The target is a histidine triad nucleotide-binding protein from Candidatus Terrybacteria: MACLFCRIARKETDTEIIAEVSEAVAFRDIQPKAPIHILIVPRRHLSSLADTTARDRELLGTLLDFSREVAASLGLQDRGYKVAINVGRGGGQVIEHLHLHLLGGWQQGPGTLDV

The starting binder is an antibody Fv: VH: DVQLQESGPSLVKPSQTLSLTCSVTGDSVSSDIWSWIRKFPGNRLEYMGYVALRRLKYYNPSLKSRISITRDTSKNQYYLDLNSVTTEDTATYYCANQPLDYWGQGTLVTVSA VL: DIVLTQSPATLSVTPGNSVSLSCRASQSIYDFLHWYQQKSHESPRLLIKYASERESGIPSRFSGSGSGTDFTLSINSVETEDFGMYFCQQSYSIPFTFGGGTKLEIK

Computed backbone of the complex, before any changes:
């Protein structure tokens, strides 16, 4: 019942949504690993990237495109940024709702990054 | 050579909608993020919001229920609509790209009965 | 909202002398601080982005420094065309906010 990211996407929490499109929301990570650390989350519940199918192709494209727009809105277009997806326990995924990490704002790049 | 030019009325009555147009040359309105900023008497600047590359928009919460920013790619223009204005909305209005390195010349809008 | 406090409000200087303008943020904004000049009857002009990166076409007498909460715009050997208003602006958090400005005027 109570997937945290589903609740955030439905605006049932106090989390500030900094950007949204019909398919997804963007909000700041509570424990940021970069000067800018945004989570890009589809409104529809998918447990991980591994659980997607060919029917999800348009959604996945939309998530990446939305990430690009959010990065541009935060001034990261020229400085650069990283988009990362943790898949499963072995990839460091903690919340079982598909999400992308948008990271940036470093002066000299990310160095070693553990999201 | 990106250039931006504001146009619209210089006088608006209270309770009406302030409507401004920004004409963009040297770039496509669909290829960047486009903002509105205003400067009040006394030199206070306020970021009003933007319209982004596809459907992403942002409106300052102080204006959220009153503001709308839209674009028309066929005319290479984007627009500001500010509803229910009061004399406190008297300001010079600027259009600009993000990250705010190209600005229009600004247009003074006075809200007066 | 992140508050940017600029000081001094007015700075009087004889051309040829150097000055420093201060901007302090109410919380850390890393280096997401930008400086603008606005002369009478003109639009704001970007001088420095990301605290220290001079915009193309800006004279080398302008420089910026700082990170976190404390930022400085320095003008070496002020010229007569430099008089006007100077604003800082943060792009770390939406809504973007501006400082109240420093007026640079001839002494």
């Amino acid at each position: 019942m109570a997937c945290l990211f589903c609740r955030i996407a439905r605006k049932e929490t106090d989390t500030e949504i900094i950007a949204e499109v019909s398919e997804a929301v963007a909000f700041r990570d509570i424990q940021p690993k970069a000067p800018i650390h945004i989570l890009i989350v589809p409104r529809r519940h998918l447990s991980s990237l591994a659980d997607t199918t060919a029917r999800d192709r348009e959604l996945l494209g939309t998530l990446l495109d939305f990430s690009r727009e959010v990065a541009a809105s935060l001034g990261l277009q020229d400085r650069g940024y990283k988009v990362a997806i943790n898949v499963g326990r072995g990839g460091g995924q903690v919340i079982e709702h598909l999400h992308l990490h948008l990271l940036g704002g470093w002066q000299q790049g990310p160095g070693t990054l553990d999201v | 050579d990106v250039q931006l030019q504001e146009s619209g009325p210089s006088l608006v009555k209270p309770s009406q909608t302030l409507s401004l147009t920004c004409s963009v040359t040297g770039d496509s309105v669909s290829s960047d993020i486009w903002s509105w900023i205003r400067k009040f008497p006394g030199n206070r600047l306020e970021y009003m919001g933007y319209v982004a590359l596809r459907r992403l928009k942002y409106y300052n919460p102080s204006l959220k229920s009153r503001i709308s920013i839209t674009r028309d790619t066929s005319k290479n223009q984007y627009y500001l609509d500010l509803n229910s204005v009061t004399t406190e909305d008297t300001a010079t209005y600027y259009c600009a790209n993000q990250p705010l390195d190209y600005w229009g010349q600004g247009t003074l809008v006075t809200v007066s009965a | 909202d992140i508050v940017l406090t600029q000081s001094p409000a007015t700075l009087s200087v004889t051309p040829g002398n150097s000055v420093s303008l201060s901007c302090r943020a109410s919380q850390s904004i890393y280096d997401f601080l930008h400086w603008y000049q606005q002369k009478s009857h003109e639009s704001p002009r970007l001088l420095i982005k990301y605290a220290s990166e001079r915009e193309s076409g800006i004279p080398s007498r302008f420089s910026g420094s700082g990170s976190g909460t404390d930022f400085t715009l320095s003008i070496n050997s002020v010229e007569t065309e430099d008089f006007g208003m100077y604003f800082c602006q943060q792009s770390y958090s939406i809504p973007f906010t501006f400082g109240g400005g420093t007026k640079l005027e001839i002494k």

Numbering is sequential along each chain. Binder residues are marked heavy or light, and all others belong to the target. The site centres on a helical face bearing charged D65, R68 and E69, followed by A72, S73 and L74. Around it lie strand residues, including V21, R28 and I36, and loop residues, including P35, D78 and R79. At the start, the heavy chain mainly covers the helix, while the light chain reaches P35, I36 and R79.

Every structure here is modelled, and every verdict on binding is a prediction drawn from a modelled interface, not a measurement. Each mutant is built on and compared with the incumbent, the best design so far.

Problem: What does heavy I33→V/heavy A52→S/light F96→W do to the starting design?

Solution: It is predicted to strengthen binding and becomes the incumbent. Heavy A52 has no steady contact, whereas serine's hydroxyl allows a hydrogen bond to E69. In CDR-L3, light F96 only grazes S73, but the larger tryptophan rests on L74. Heavy V33 keeps A72 and lets go of S73. Elsewhere, light E53 gains a salt bridge to R79. The new contacts plausibly help, though no single mutation can take the credit.

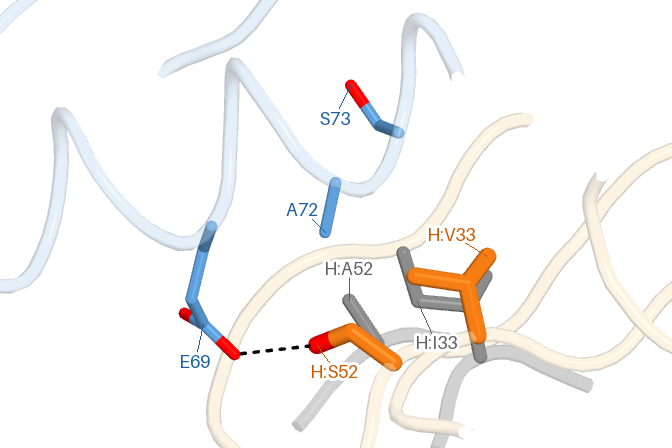
Heavy I33→V/heavy A52→S, with old side chains in gray, new ones in orange, and target E69, A72 and S73 in blue. The close-ups each come from a single predicted structure, whose polar contacts are dashed; the text counts only contacts that most of the models share.

Problem: How does heavy L53→Y/light F32→S fare?

Solution: Predicted affinity decreases sharply, and the incumbent stays. Light F32 lies against P35, I36 and G105, while heavy L53 merely brushes E69. The mutant cannot be placed reliably on the target, so its contacts are unknown. Serine may be too small and polar for that nonpolar patch, but the tyrosine could also be responsible.

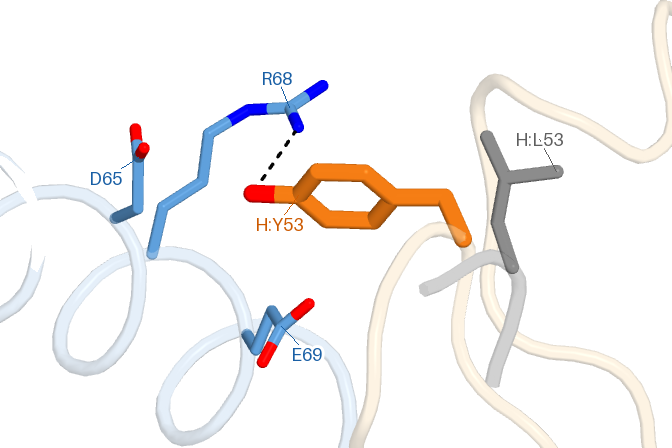
Heavy L53→Y with target D65, R68 and E69.

Problem: What follows from heavy P99→Q, in CDR-H3?

Solution: The mutation is predicted to weaken binding greatly and is dropped. Proline skims Q77, and glutamine skims G75, Q77 and D78, so contacts do not explain the loss. Proline's rigid ring may help hold the loop in shape.

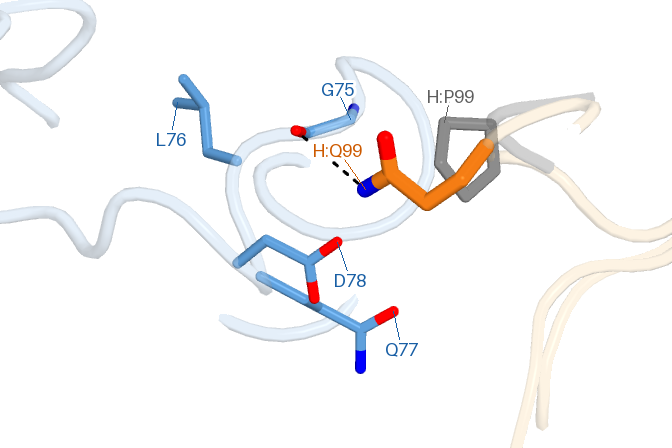
Heavy P99→Q beside target G75, L76, Q77 and D78.

Problem: Which way does heavy R54→F/light F32→I move things?

Solution: Predicted affinity decreases, so neither mutation is kept. Heavy R54, in CDR-H2, forms a salt bridge with D65. Phenylalanine preserves the backbone hydrogen bond to E69 but has no charge to offer. Light I32 holds I36 while losing P35 and G105, and the bond from heavy S52 to E69 also disappears. Either mutation could carry the cost.

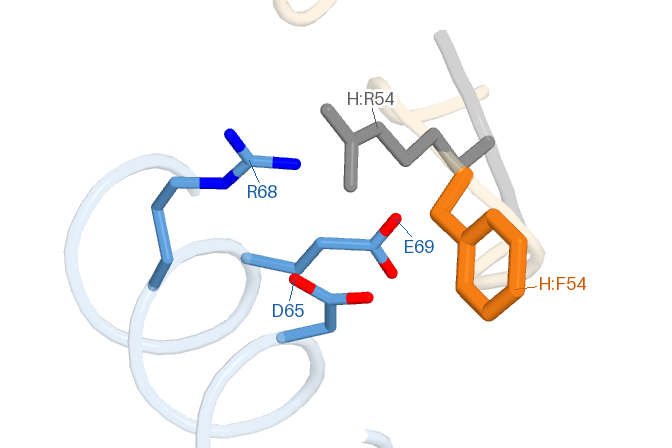
Heavy R54→F near target D65, R68 and E69.

Problem: And light F32→L on its own?

Solution: This is predicted to strengthen binding, giving a new incumbent. Leucine, in CDR-L1, keeps the contact with I36 and gives up the ring's contacts with P35 and G105. Across the interface, heavy V33 regains S73. These changes do not clearly explain the gain, but a smaller hydrophobic side chain may let the Fv settle more comfortably.

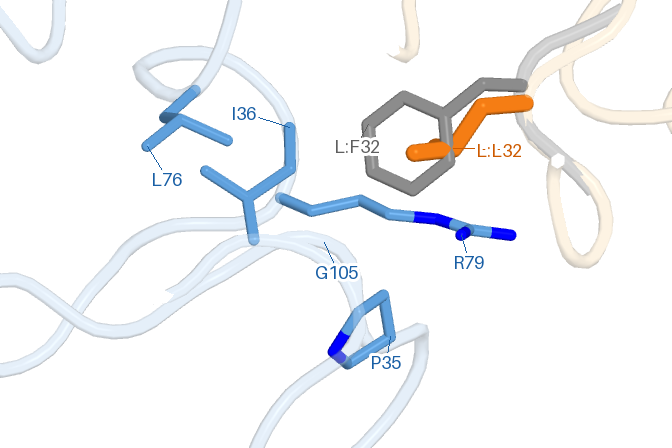
Light F32→L among target P35, I36, L76, R79 and G105.

Problem: What should we expect of light L32→G?

Solution: Predicted affinity falls steeply, and leucine stays. Glycine has no side chain to lay against I36, and the model finds no dependable bound arrangement. Since leucine outperforms both phenylalanine and glycine, this position seems to need moderate nonpolar bulk, although glycine may also loosen the loop.

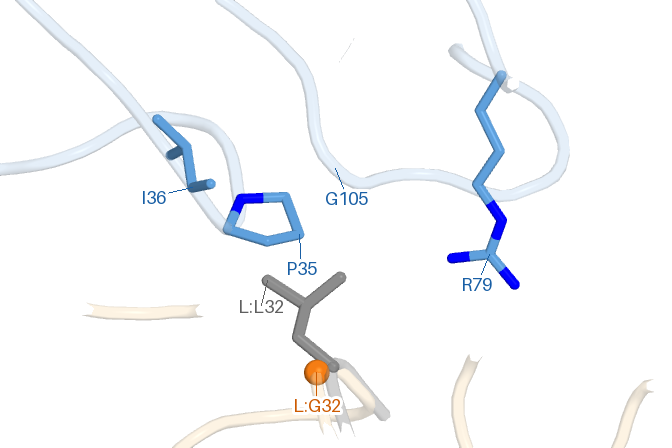
Light L32→G laid onto the earlier design's pose, with target P35, I36, R79 and G105.

Problem: How does the interface take light Y92→L?

Solution: Predicted affinity is essentially unchanged, and the incumbent remains. In the incumbent, this CDR-L3 tyrosine makes only glancing contact with R28, P35 and I36, while leucine settles against P35. The aromatic ring appears dispensable when another hydrophobic group replaces it.

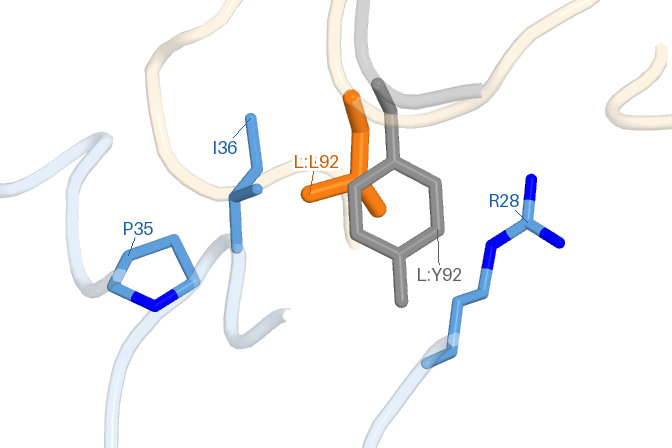
Light Y92→L with target R28, P35 and I36.

Problem: What comes of heavy D32→N/heavy L53→M?

Solution: Predicted affinity increases, and the mutant takes over as incumbent. Heavy L53 has no stable contact at this stage, whereas the longer, flexible methionine lies along E69. Heavy N32 gives up aspartate's salt bridge to R68 and finds no steady replacement. The new packing may outweigh that loss, or shedding a negative charge may suit a helix that carries D65 and E69. The pair cannot tell us which.

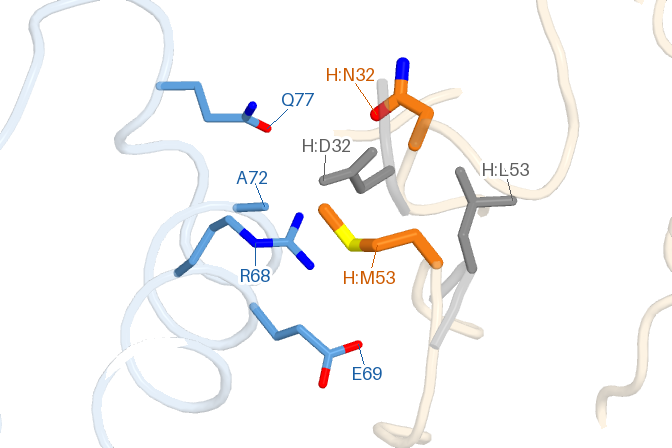
Heavy D32→N/heavy L53→M with target R68, E69, A72 and Q77.

Problem: Where does heavy M53→Y/heavy L56→W lead?

Solution: It is predicted to weaken binding markedly and is discarded. Heavy Y53 touches R68 and A72 as well as methionine's partner, E69. Heavy L56 nestles against F66, E69 and V70, but tryptophan lies on I18, A19 and E20 instead. Heavy R54 also loses its backbone bond to E69. Together, the bulky rings probably disturb the fit of CDR-H2 against the helix.

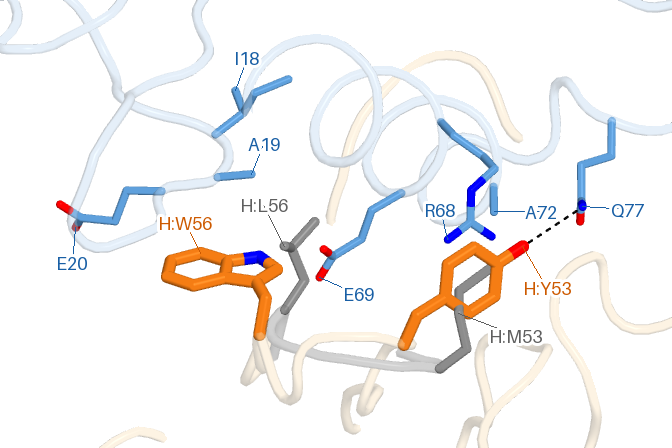
Heavy M53→Y/heavy L56→W with target I18, A19, E20, R68, E69 and A72.

Problem: What is the effect of heavy Y50→K?

Solution: Predicted affinity drops a long way, so tyrosine is retained. Heavy Y50 both presses against S73 and hydrogen-bonds to it, while the lysine mutant yields no trustworthy complex. A likely reason is the cost of burying a charge against uncharged S73.

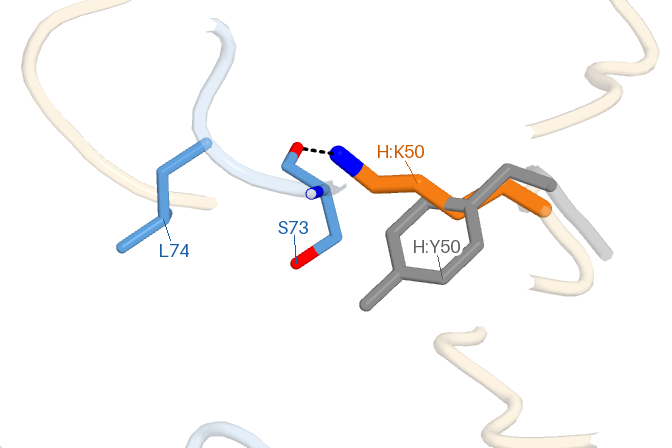
Heavy Y50→K next to target S73 and L74.

Problem: How does light Y30→M/light D31→E/light Y92→W compare?

Solution: The combination is predicted to weaken binding substantially, and the incumbent stands. Light M30 still covers P35, and light W92 keeps the backbone bond to R28 while adding packing there. Light E31, however, loses aspartate's salt bridge to R79, and light K49 and light Y50 both release D78. Disruption of this polar cluster is a plausible cause, though no mutation is isolated. Conserving a charge does not guarantee conserving its salt bridge.

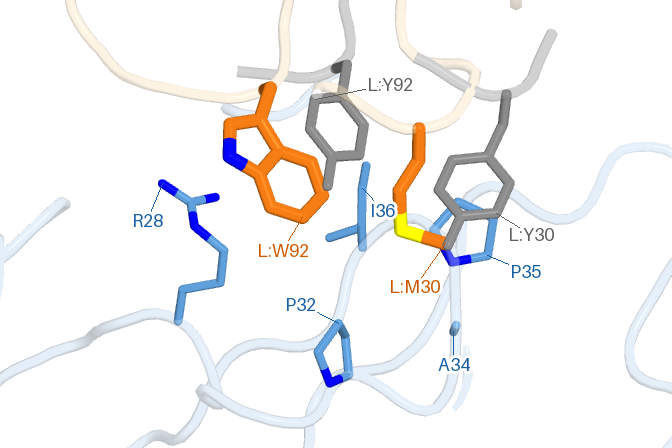
Light Y30→M/light Y92→W with target R28, P32, A34, P35 and I36.

Problem: What happens with heavy R54→N/heavy L56→F?

Solution: Predicted affinity decreases, and the pair is set aside. Heavy N54 hydrogen-bonds to D65 and E69 in place of the D65 salt bridge. Heavy F56 keeps leucine's partners and adds A19 and V21, while heavy R55 loses its backbone bond to E69. The broader contact apparently fails to repay what is lost.

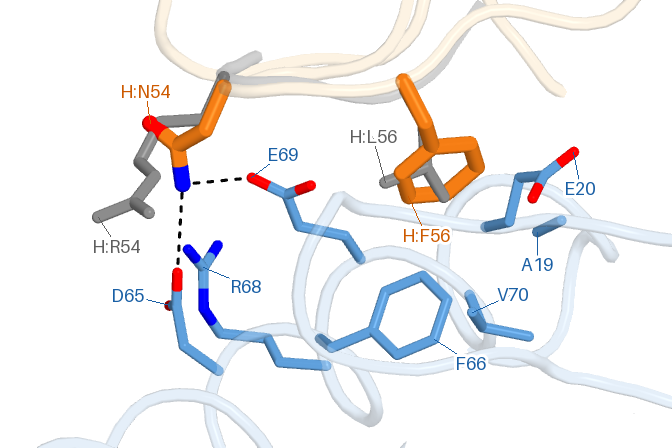
Heavy R54→N/heavy L56→F with target A19, D65, F66, E69 and V70.

Problem: What does light Y50→E bring?

Solution: It is predicted to weaken binding severely and is not carried forward. This CDR-L2 tyrosine hydrogen-bonds to D78 and leans on R79. Glutamate gains a salt bridge to R79 and a backbone bond to Q107, but the bond to D78 goes, as does the bridge from light K49 to D78. An acid that attracts R79 probably also repels its acidic neighbour.

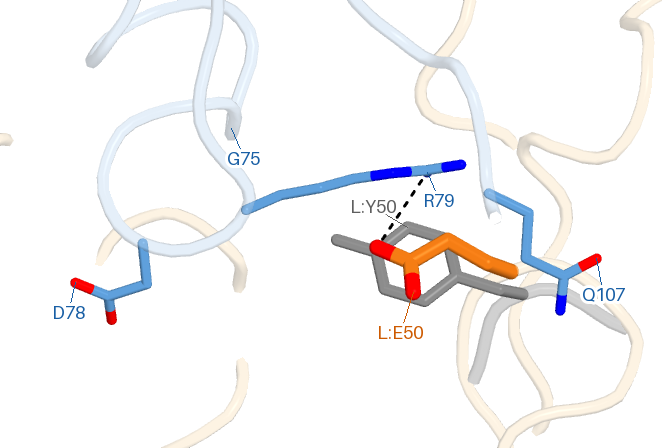
Light Y50→E amid target G75, D78, R79 and Q107.

Problem: How does heavy R54→E/light Y30→Q turn out?

Solution: Predicted affinity goes down, leaving the incumbent in place. Heavy E54 trades the D65 salt bridge for one with R68, but sits close to the like charges of D65 and E69. Light Q30 still rests on P35. Repulsion is a reasonable suspect, although losing the light-chain ring may contribute.

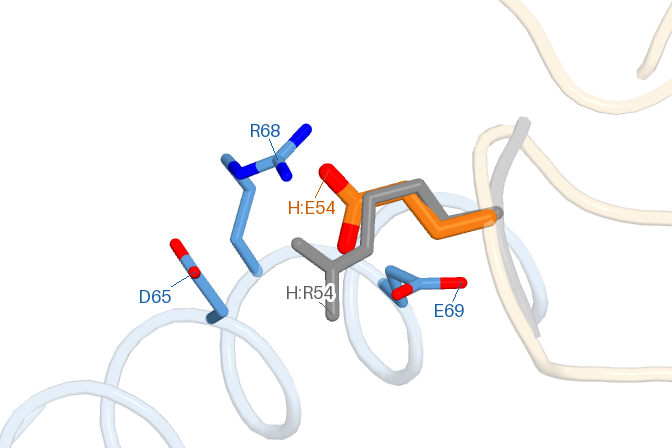
Heavy R54→E with target D65, R68 and E69.

Problem: What about heavy Y50→I/light I94→L?

Solution: Predicted affinity stays about level, and the incumbent is kept. Heavy I50 remains against S73 without tyrosine's hydrogen bond, while light L94 turns a faint contact with L74 into proper packing. Either that hydrogen bond matters little, or the added packing offsets its loss.

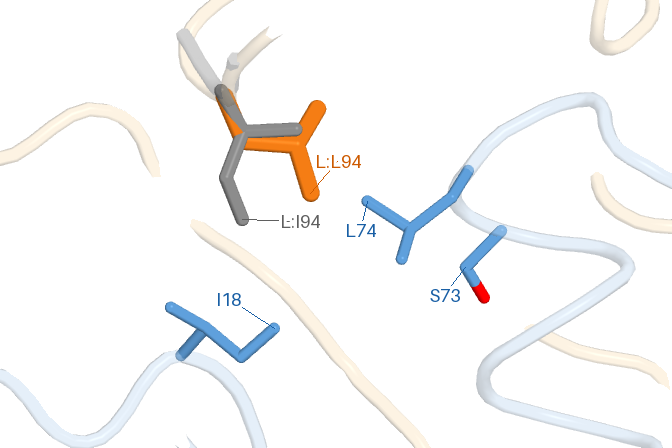
Light I94→L near target I18, S73 and L74.

Problem: What does light Y92→D do?

Solution: It is predicted to weaken binding, so tyrosine stays. In the present incumbent, light Y92 makes a backbone hydrogen bond to R28. Aspartate loses this, forms no salt bridge with that arginine, and scarcely reaches P35 or I36. Given that leucine is tolerated, the position probably prefers nonpolar bulk to a short, charged group.

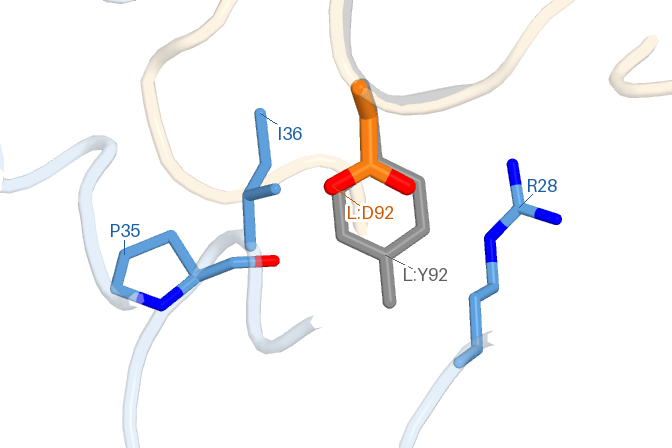
Light Y92→D beside target R28, P35 and I36.

Problem: What results from heavy R54→Y/light L32→F/light W96→Y?

Solution: Predicted affinity decreases, and none of these is adopted. Heavy Y54 lies on D65 and E69 without a salt bridge. Light F32 adds L76 and G105 to the I36 contact, and light Y96 exchanges packing against L74 and G75 for a hydrogen bond to the S73 backbone. The light chain's links to D78 also vanish. The outcome agrees with the earlier preference for light L32, but any of the mutations may contribute.

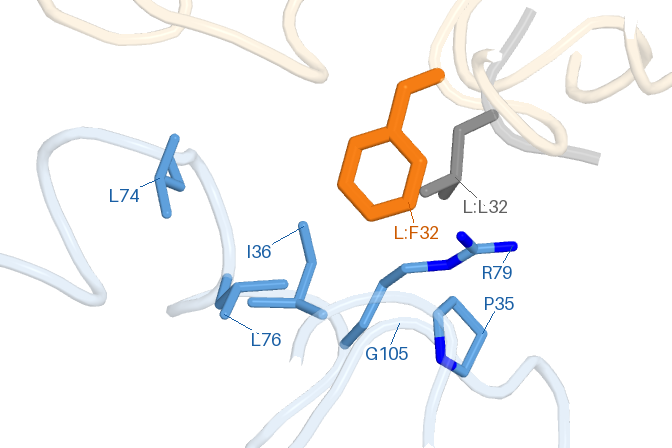
Light L32→F with target P35, I36, L74, L76, R79 and G105.

The best design overall carries heavy D32→N/heavy I33→V/heavy A52→S/heavy L53→M/light F32→L/light F96→W. Its interface is modelled with confidence, and its predicted affinity is far above that of the start.

Its sequence is: VH: DVQLQESGPSLVKPSQTLSLTCSVTGDSVSSNVWSWIRKFPGNRLEYMGYVSMRRLKYYNPSLKSRISITRDTSKNQYYLDLNSVTTEDTATYYCANQPLDYWGQGTLVTVSA VL: DIVLTQSPATLSVTPGNSVSLSCRASQSIYDLLHWYQQKSHESPRLLIKYASERESGIPSRFSGSGSGTDFTLSINSVETEDFGMYFCQQSYSIPWTFGGGTKLEIK

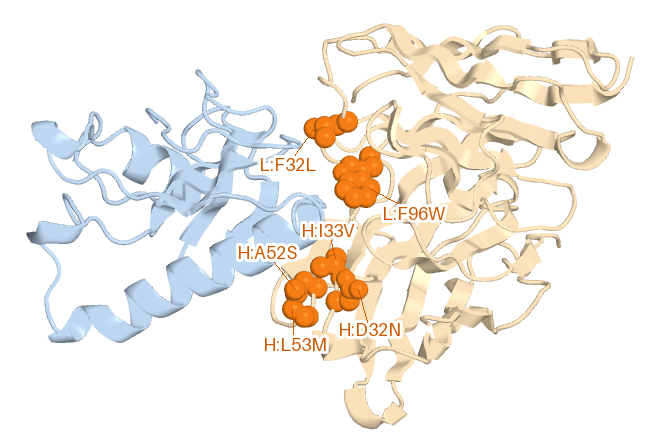
The whole final complex, with the target in pale blue, the binder in pale orange, and side chains that differ from the start as orange spheres.

What, then, does this target want? Along the helix, the predictions favor heavy R54 opposite D65, a small hydrogen-bonding residue like heavy S52 beside E69, and nonaromatic hydrophobic side chains at heavy V33, heavy M53 and heavy L56. Every mutant replacing heavy R54 has lower predicted affinity, though all these preferences come from combined mutations. Heavy position 50 appears to need an uncharged side chain that covers S73, and heavy P99 is worth keeping despite its minimal contact.

On the light chain, the predictions favor medium-sized light L32 against I36, the broad ring of light W96 over L74 and G75, and tyrosine or leucine at light position 92. They also favor engaging D78 and R79 together, the former through light K49 and light Y50, the latter through light D31 and light E53.

They argue against removing the side chain of light L32, placing large rings at heavy positions 53 and 56 together, putting lysine against S73, and adding an acid simply because a target arginine is near. Both R68 and R79 have acidic neighbours, so a new salt bridge can come with lower predicted affinity.